# Minibinder mutations against a bacterial hydrogenase maturation protease

The target is a bacterial hydrogenase maturation protease.

Target sequence: MMKTLILGYGNTLRKDDGLGVTAIEALSATALPADVEVLSRHQLSPELSARLSQVKQAIFIDVTLIANGELLGRIKTRELHPRTTQPSGITHHFDPETLLAMAETLYGHAPQATLFSVTANDFGLGEGLSPEVTRALPVLIERIKEYLFALPQN

Starting binder: HRISRREARRIVGEIEPLLERYLRERTKAAFKRFAREAHAVLSGRPRLQRAFLMAFSAFARLPEIPDPRERKREARRALREMLELFARQ

A model of the two together, with the target as the first chain:
Amino acid sequence: MMKTLILGYGNTLRKDDGLGVTAIEALSATALPADVEVLSRHQLSPELSARLSQVKQAIFIDVTLIANGELLGRIKTRELHPRTTQPSGITHHFDPETLLAMAETLYGHAPQATLFSVTANDFGLGEGLSPEVTRALPVLIERIKEYLFALPQN
Amino acid sequence: HRISRREARRIVGEIEPLLERYLRERTKAAFKRFAREAHAVLSGRPRLQRAFLMAFSAFARLPEIPDPRERKREARRALREMLELFARQ
């Protein structure tokens, strides 16, 4: 069945917050292995936990706030693990780690998961990525594809 | 469509014993059993299952409350809020 799910998320009406969705559009225009599915969402939702439980690997694509000393448009990667680290209480906002915890808990399986992110600071109303994030996009796609071809089935 | 009061009472009656067992054991394994069983009780009601998932972290973190009486109150509050969230959808 599907081996890898690539999930880009964010609000395309909030400038750089549209990166994850834009990255999925770019990936869809390239050649991908037949067992790779790409998917975009305005935001993560708990129903995705069932989809995640059915794949061996997951790649999440998002923006991250720039840290002290970082340049805009830097690509970062982070291994993700199932975790319930969100604040207590009922929430409409879900992070990838909580979705992975749901997948493991409810369906018995969570994929190996990686977050690819780009540093950004422009989240004003409007469409379109900032110049720095736009310039990062082709490099991001290349790194995601390199990662895909390095996964264990190689 | 809203859940009836009779149906709401029946669902609470099925979930509360699961929640009580979890809170006596307070392990990660006990939470996993609680979550799977509660999710199954809500089978066939996808909007209510979604409301449960919106409360997932609140239930997962109940053992972090040191006072057993406060923990019980928060457990009941989380369950009530789950049902209220469903009713608003």

All structures and effects described here come from a structural model, so they are plausible predictions that no experiment has checked.

## Binder helices 2 and 3 along the target's T84 loop

The first candidate is F56W. Binder F56, in helix 3, packs against the target's loop residue T84 and helical residues A101, M102 and T105. The mutation is predicted to be helpful, and this becomes the running best. W56 keeps M102 and T105, reaches L106 and hydrogen bonds to the T84 backbone. Binder F31 and S57 also pick up contacts with the loop. Tryptophan probably suits the site because it combines a broad nonpolar face with an NH donor, which phenylalanine lacks.

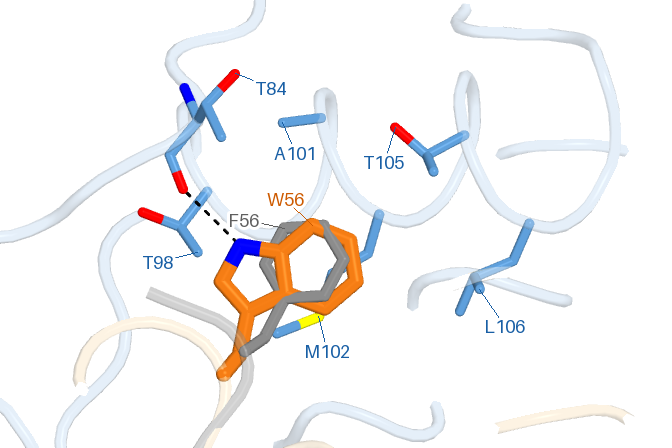
F56W beside target T84, M102, T105 and L106, with the old side chain in gray, the new one in orange and target residues in blue. Only one of the repeated predictions is pictured each time, with dashes for its possible hydrogen bonds; a bond that most other predictions lack is treated as absent in the text.

Next door, S57T changes a binder serine that hydrogen bonds to the backbone of target Q86 and touches G89. This is predicted to be harmless but no improvement, so S57 stays. Threonine loses the hydrogen bond and packs against target T85, Q86 and S88, apparently an even trade.

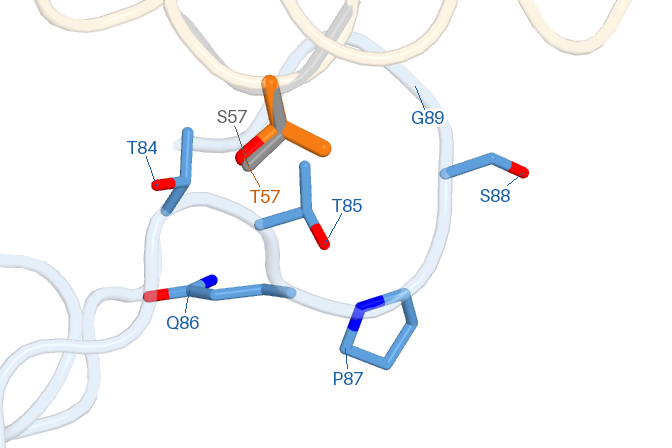
S57T with the target loop from T84 to G89.

K28L replaces a helix 2 lysine that has no lasting contact with the target. The change is predicted to be helpful and joins W56 in the running best. L28 packs against target T84, likely giving the threonine's methyl group a nonpolar partner that the flexible, charged lysine does not provide.

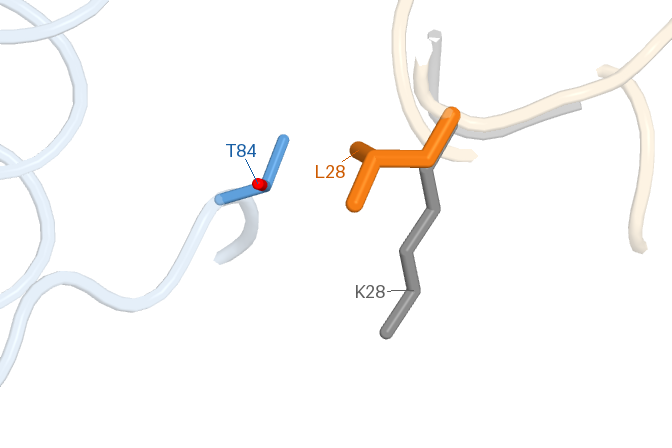
K28L next to target T84.

W56Q swaps out the tryptophan that bonds to the target's T84 backbone and lies against M102, T105 and L106. The prediction is that this is very harmful. The model no longer places the binder with confidence, so there are no new contacts to interpret. Glutamine can also donate a hydrogen bond, which suggests that a donor is insufficient without the large ring.

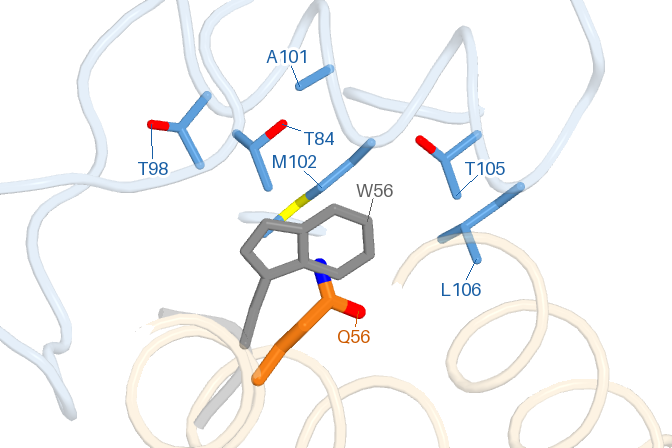
W56Q laid onto the earlier design's pose, near target T84, M102, T105 and L106.

Binder A58 touches target G89 and I90 and shares a backbone hydrogen bond with G89. Mutating it, A58Y, is predicted to be harmless, with no gain, and the alanine is kept. Y58 retains only the packing on G89, while binder L53 picks up target L106. There seems to be room for a ring here, but little for it to do.

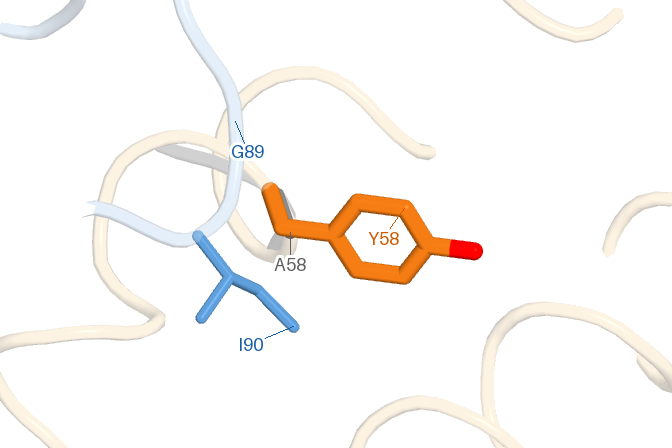
A58Y beside target G89 and I90.

W56F restores the original residue, now with L28 present, in place of the tryptophan contacting target T84, M102, T105 and L106. This is predicted to be strongly harmful. F56 recovers its old packing but has neither the backbone hydrogen bond nor the L106 contact. Binder L28 also loses T84, and R36 loses T105. New contacts, including a salt bridge from binder K32 to target E104, do not compensate. The tryptophan may therefore help position helix 2 as well as make its own contacts.

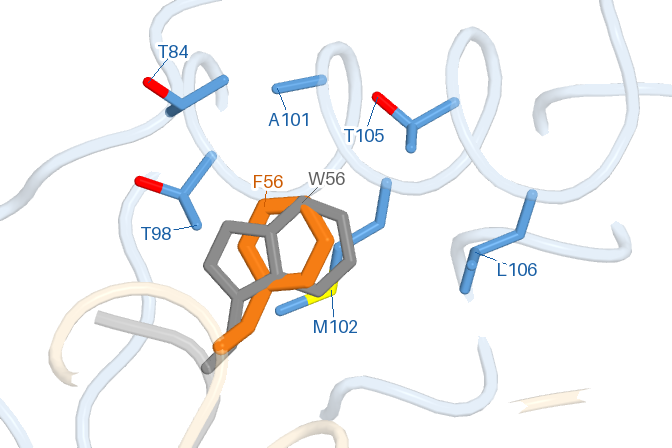
W56F among target T84, A101, M102, T105 and L106.

With L28N, the binder leucine resting on target T84 becomes a polar residue of similar size. The swap is predicted to be harmful, and L28 stays. N28 does hydrogen bond to T84, but that bond must compete with water and is probably worth less than the lost packing. Of lysine, leucine and asparagine, the nonpolar residue fares best.

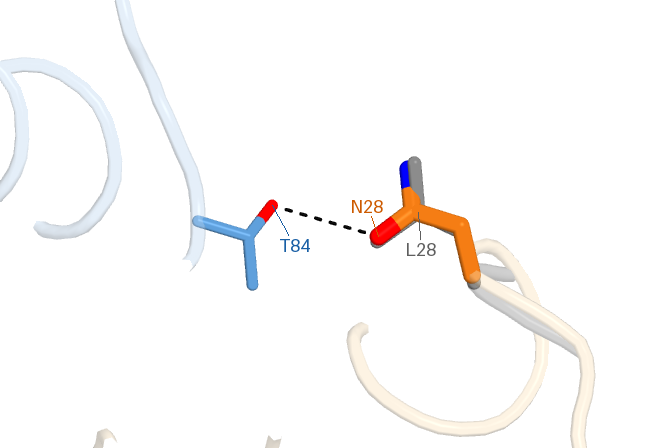
L28N next to target T84.

## Binder helix 2 facing target T84 and T105 to Y107

H39R lengthens a binder residue that packs against target L106. It is predicted to be very harmful and is dropped. R39 keeps L106 and adds packing and a hydrogen bond with Y107. Elsewhere, binder R36 trades its packing on T105 for a backbone hydrogen bond, and A55 and R61 gain loop contacts. These contacts do not explain the result, although placing a long, charged side chain against nonpolar surface could carry a cost.

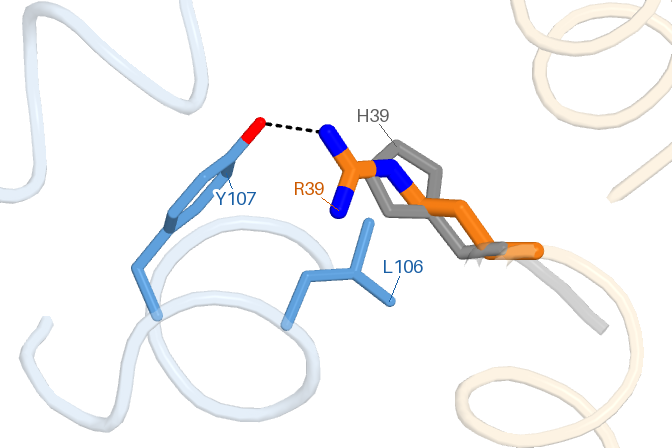
H39R beside target L106 and Y107.

F31N removes the binder phenylalanine that packs on target T84. Here the predicted effect is severely harmful, and no reliable bound arrangement emerges. As at position 28, T84 seems to favor nonpolar company. F31 may also support the binder's own fold, and this candidate cannot separate the two roles.

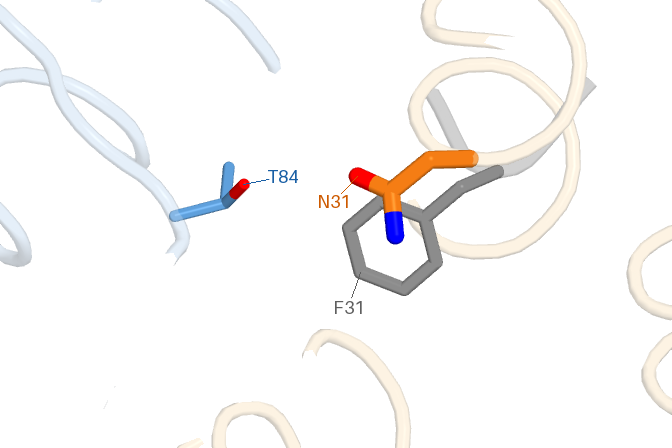
F31N near target T84.

R36E reverses the charge of a binder arginine that leans on target T105. This is predicted to be highly harmful, so R36 remains. E36 only grazes T105 and L106, and a new contact between binder A55 and target I90 is no rescue. Lost packing could be responsible, or the negative charge, since target E104 directly precedes T105.

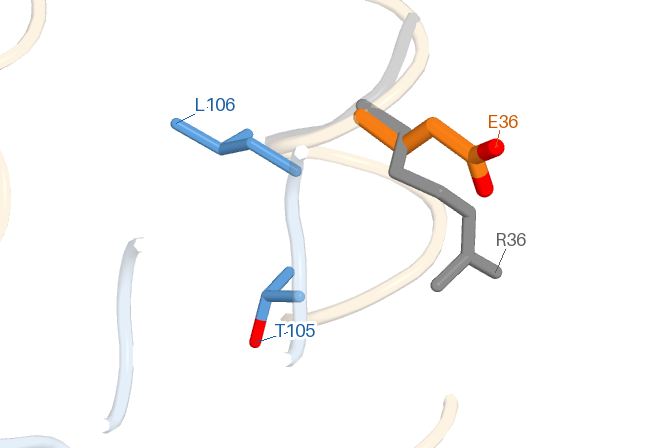
R36E beside target T105 and L106.

R36K replaces the same arginine at target T105 with another positive residue. It is predicted to be harmless, though without benefit, and the running best is unchanged. K36 makes only glancing contact with T105 and L106, just as E36 does. Because the contacts are alike and the outcomes differ, charge is the likelier explanation at this position.

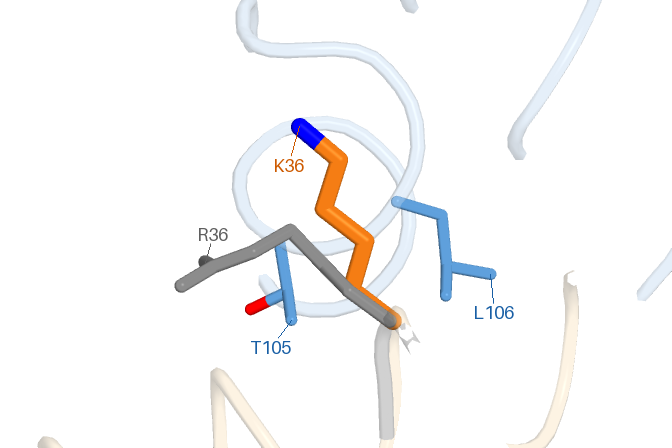
R36K beside target T105 and L106.

## Binder helix 3 and its surroundings, from target P46 to T85

The next candidate combines R50N+L53V+W56F. Binder R50 packs on target P46 and E47 and forms a salt bridge with E47, L53 touches P46 and M102, and W56 spans T84, M102, T105 and L106. The set is predicted to be very harmful. N50 hardly reaches P46, V53 keeps the leucine's partners, and F56 again lacks the hydrogen bond. Backbone bonds from binder M54 to target T91 and from A58 to G89 also disappear. W56F alone causes a large predicted loss, so this says little about the other two mutations.

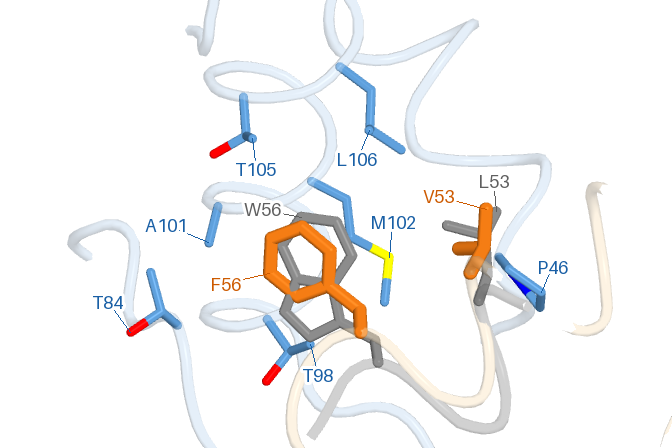
L53V and W56F among target P46, T84, M102, T105 and L106.

R50M+L53M+L85A again changes the binder arginine paired with target E47 and the leucine on P46 and M102, along with a helix 4 leucine that just brushes I90. Together they are predicted to be harmless, but with no advantage they are not carried forward. M50 packs on P46 and E47 without the salt bridge, M53 contacts P46 and L106, and A85 makes no consistent contact. Several hydrogen bonds to the target loop's backbone go, while binder M54 and W56 gain packing. The salt bridge looks dispensable in this combination, perhaps because the added packing offsets it.

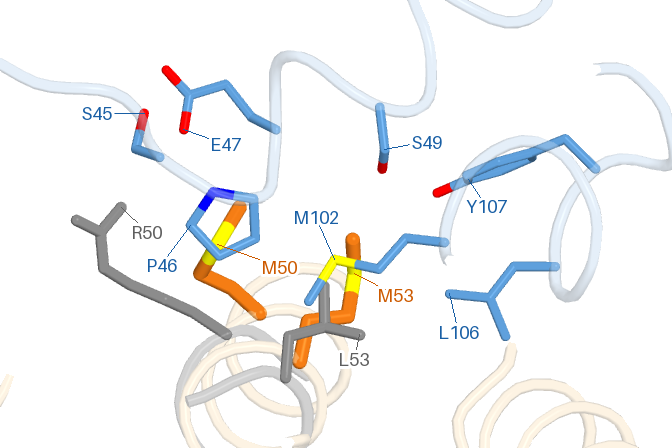
R50M and L53M near target P46, E47, M102 and L106.

In R45D+A55M+E64R, the binder's loop residue R45 and helix 3 residue E64 start without stable target contacts, and A55 only skims target G89 and I90. This combination is predicted to be helpful, and all three mutations enter the running best. R64 hydrogen bonds to target T85, M55 lightly touches H92, and D45 still has no steady partner. Binder L53 shifts from M102 to L106, M54 gains P46 and W56 adds packing on T84, while M54 and S57 lose their hydrogen bonds to the loop. The R64 bond is a plausible contributor, but no mutation is tested alone, so the credit belongs to the set.

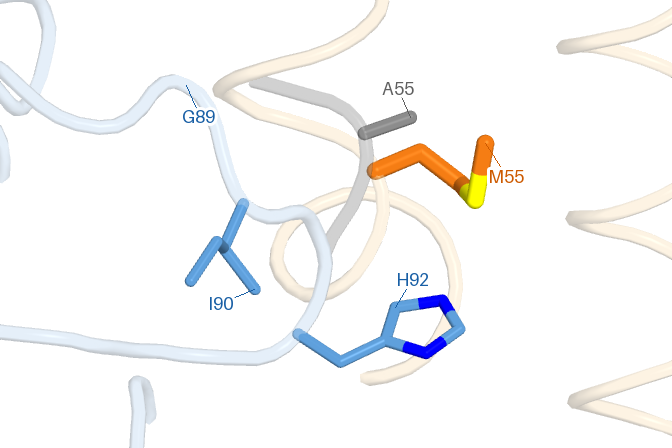
A55M beside target G89, I90 and H92.

F31P+M54F+A60M alters binder F31 on target T84, M54 against P46, H92 and F94, and A60 at the fringe of T84 and T85. The result is predicted to be severely harmful, and the model cannot settle on a trustworthy complex. Proline tends to disrupt helices, and losing F31 is already costly in F31N, so F31P is a reasonable suspect. The two larger side chains might also crowd the interface, but their effects cannot be separated.

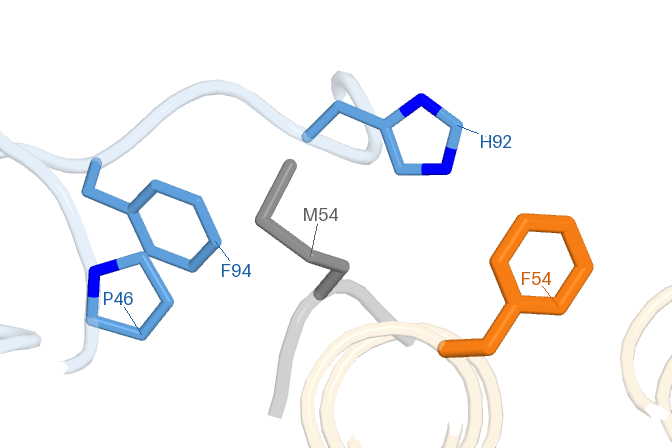
M54F laid onto the earlier design's pose, near target P46, H92 and F94.

## The whole interface

The best design overall carries K28L+R45D+A55M+F56W+E64R. It is predicted to be far better than the starting binder, and its interface is modelled with confidence.

Final binder: HRISRREARRIVGEIEPLLERYLRERTLAAFKRFAREAHAVLSGDPRLQRAFLMMWSAFARLPRIPDPRERKREARRALREMLELFARQ

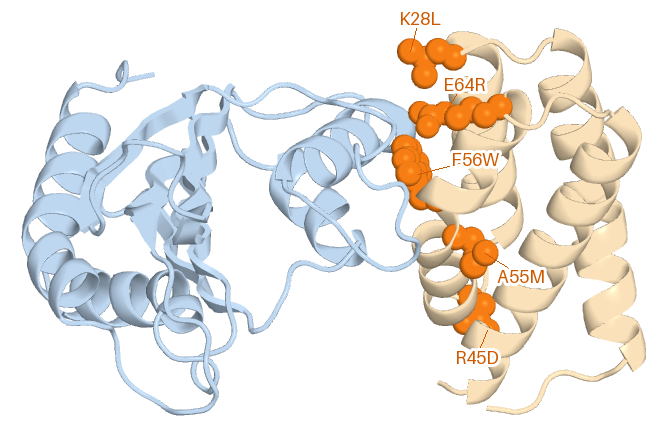
The final complex, with the target in pale blue, the binder in pale orange and side chains that differ from the start as orange spheres.

The predictions favor a binder that links the target's T84 loop to its helical surface at A101, M102, T105 and L106. Tryptophan at binder position 56 does this best among the residues tried, offering both a large ring and a hydrogen bond to the T84 backbone. Target T84 also favors nonpolar packing from binder L28 and F31. Farther along helix 2, the model prefers a positive residue at 36, either arginine or lysine, and histidine over arginine at 39.

At the target's P46, H92 and F94 patch, the best design keeps nonpolar packing from binder L53 and M54. Binder R50 pairs with target E47, although methionine is tolerated at 50 and 53 in one combination. R64 reaches target T85 and is favored as part of a set with D45 and M55. Positions 57 and 58 accept the substitutions tried without gaining from them.

The predictions argue against shrinking W56, putting asparagine at 28 or 31, making 36 acidic and, less certainly, introducing proline into helix 2. They also caution against choosing by hydrogen bonds alone, since N28 and R39 each add one and are still predicted to be harmful.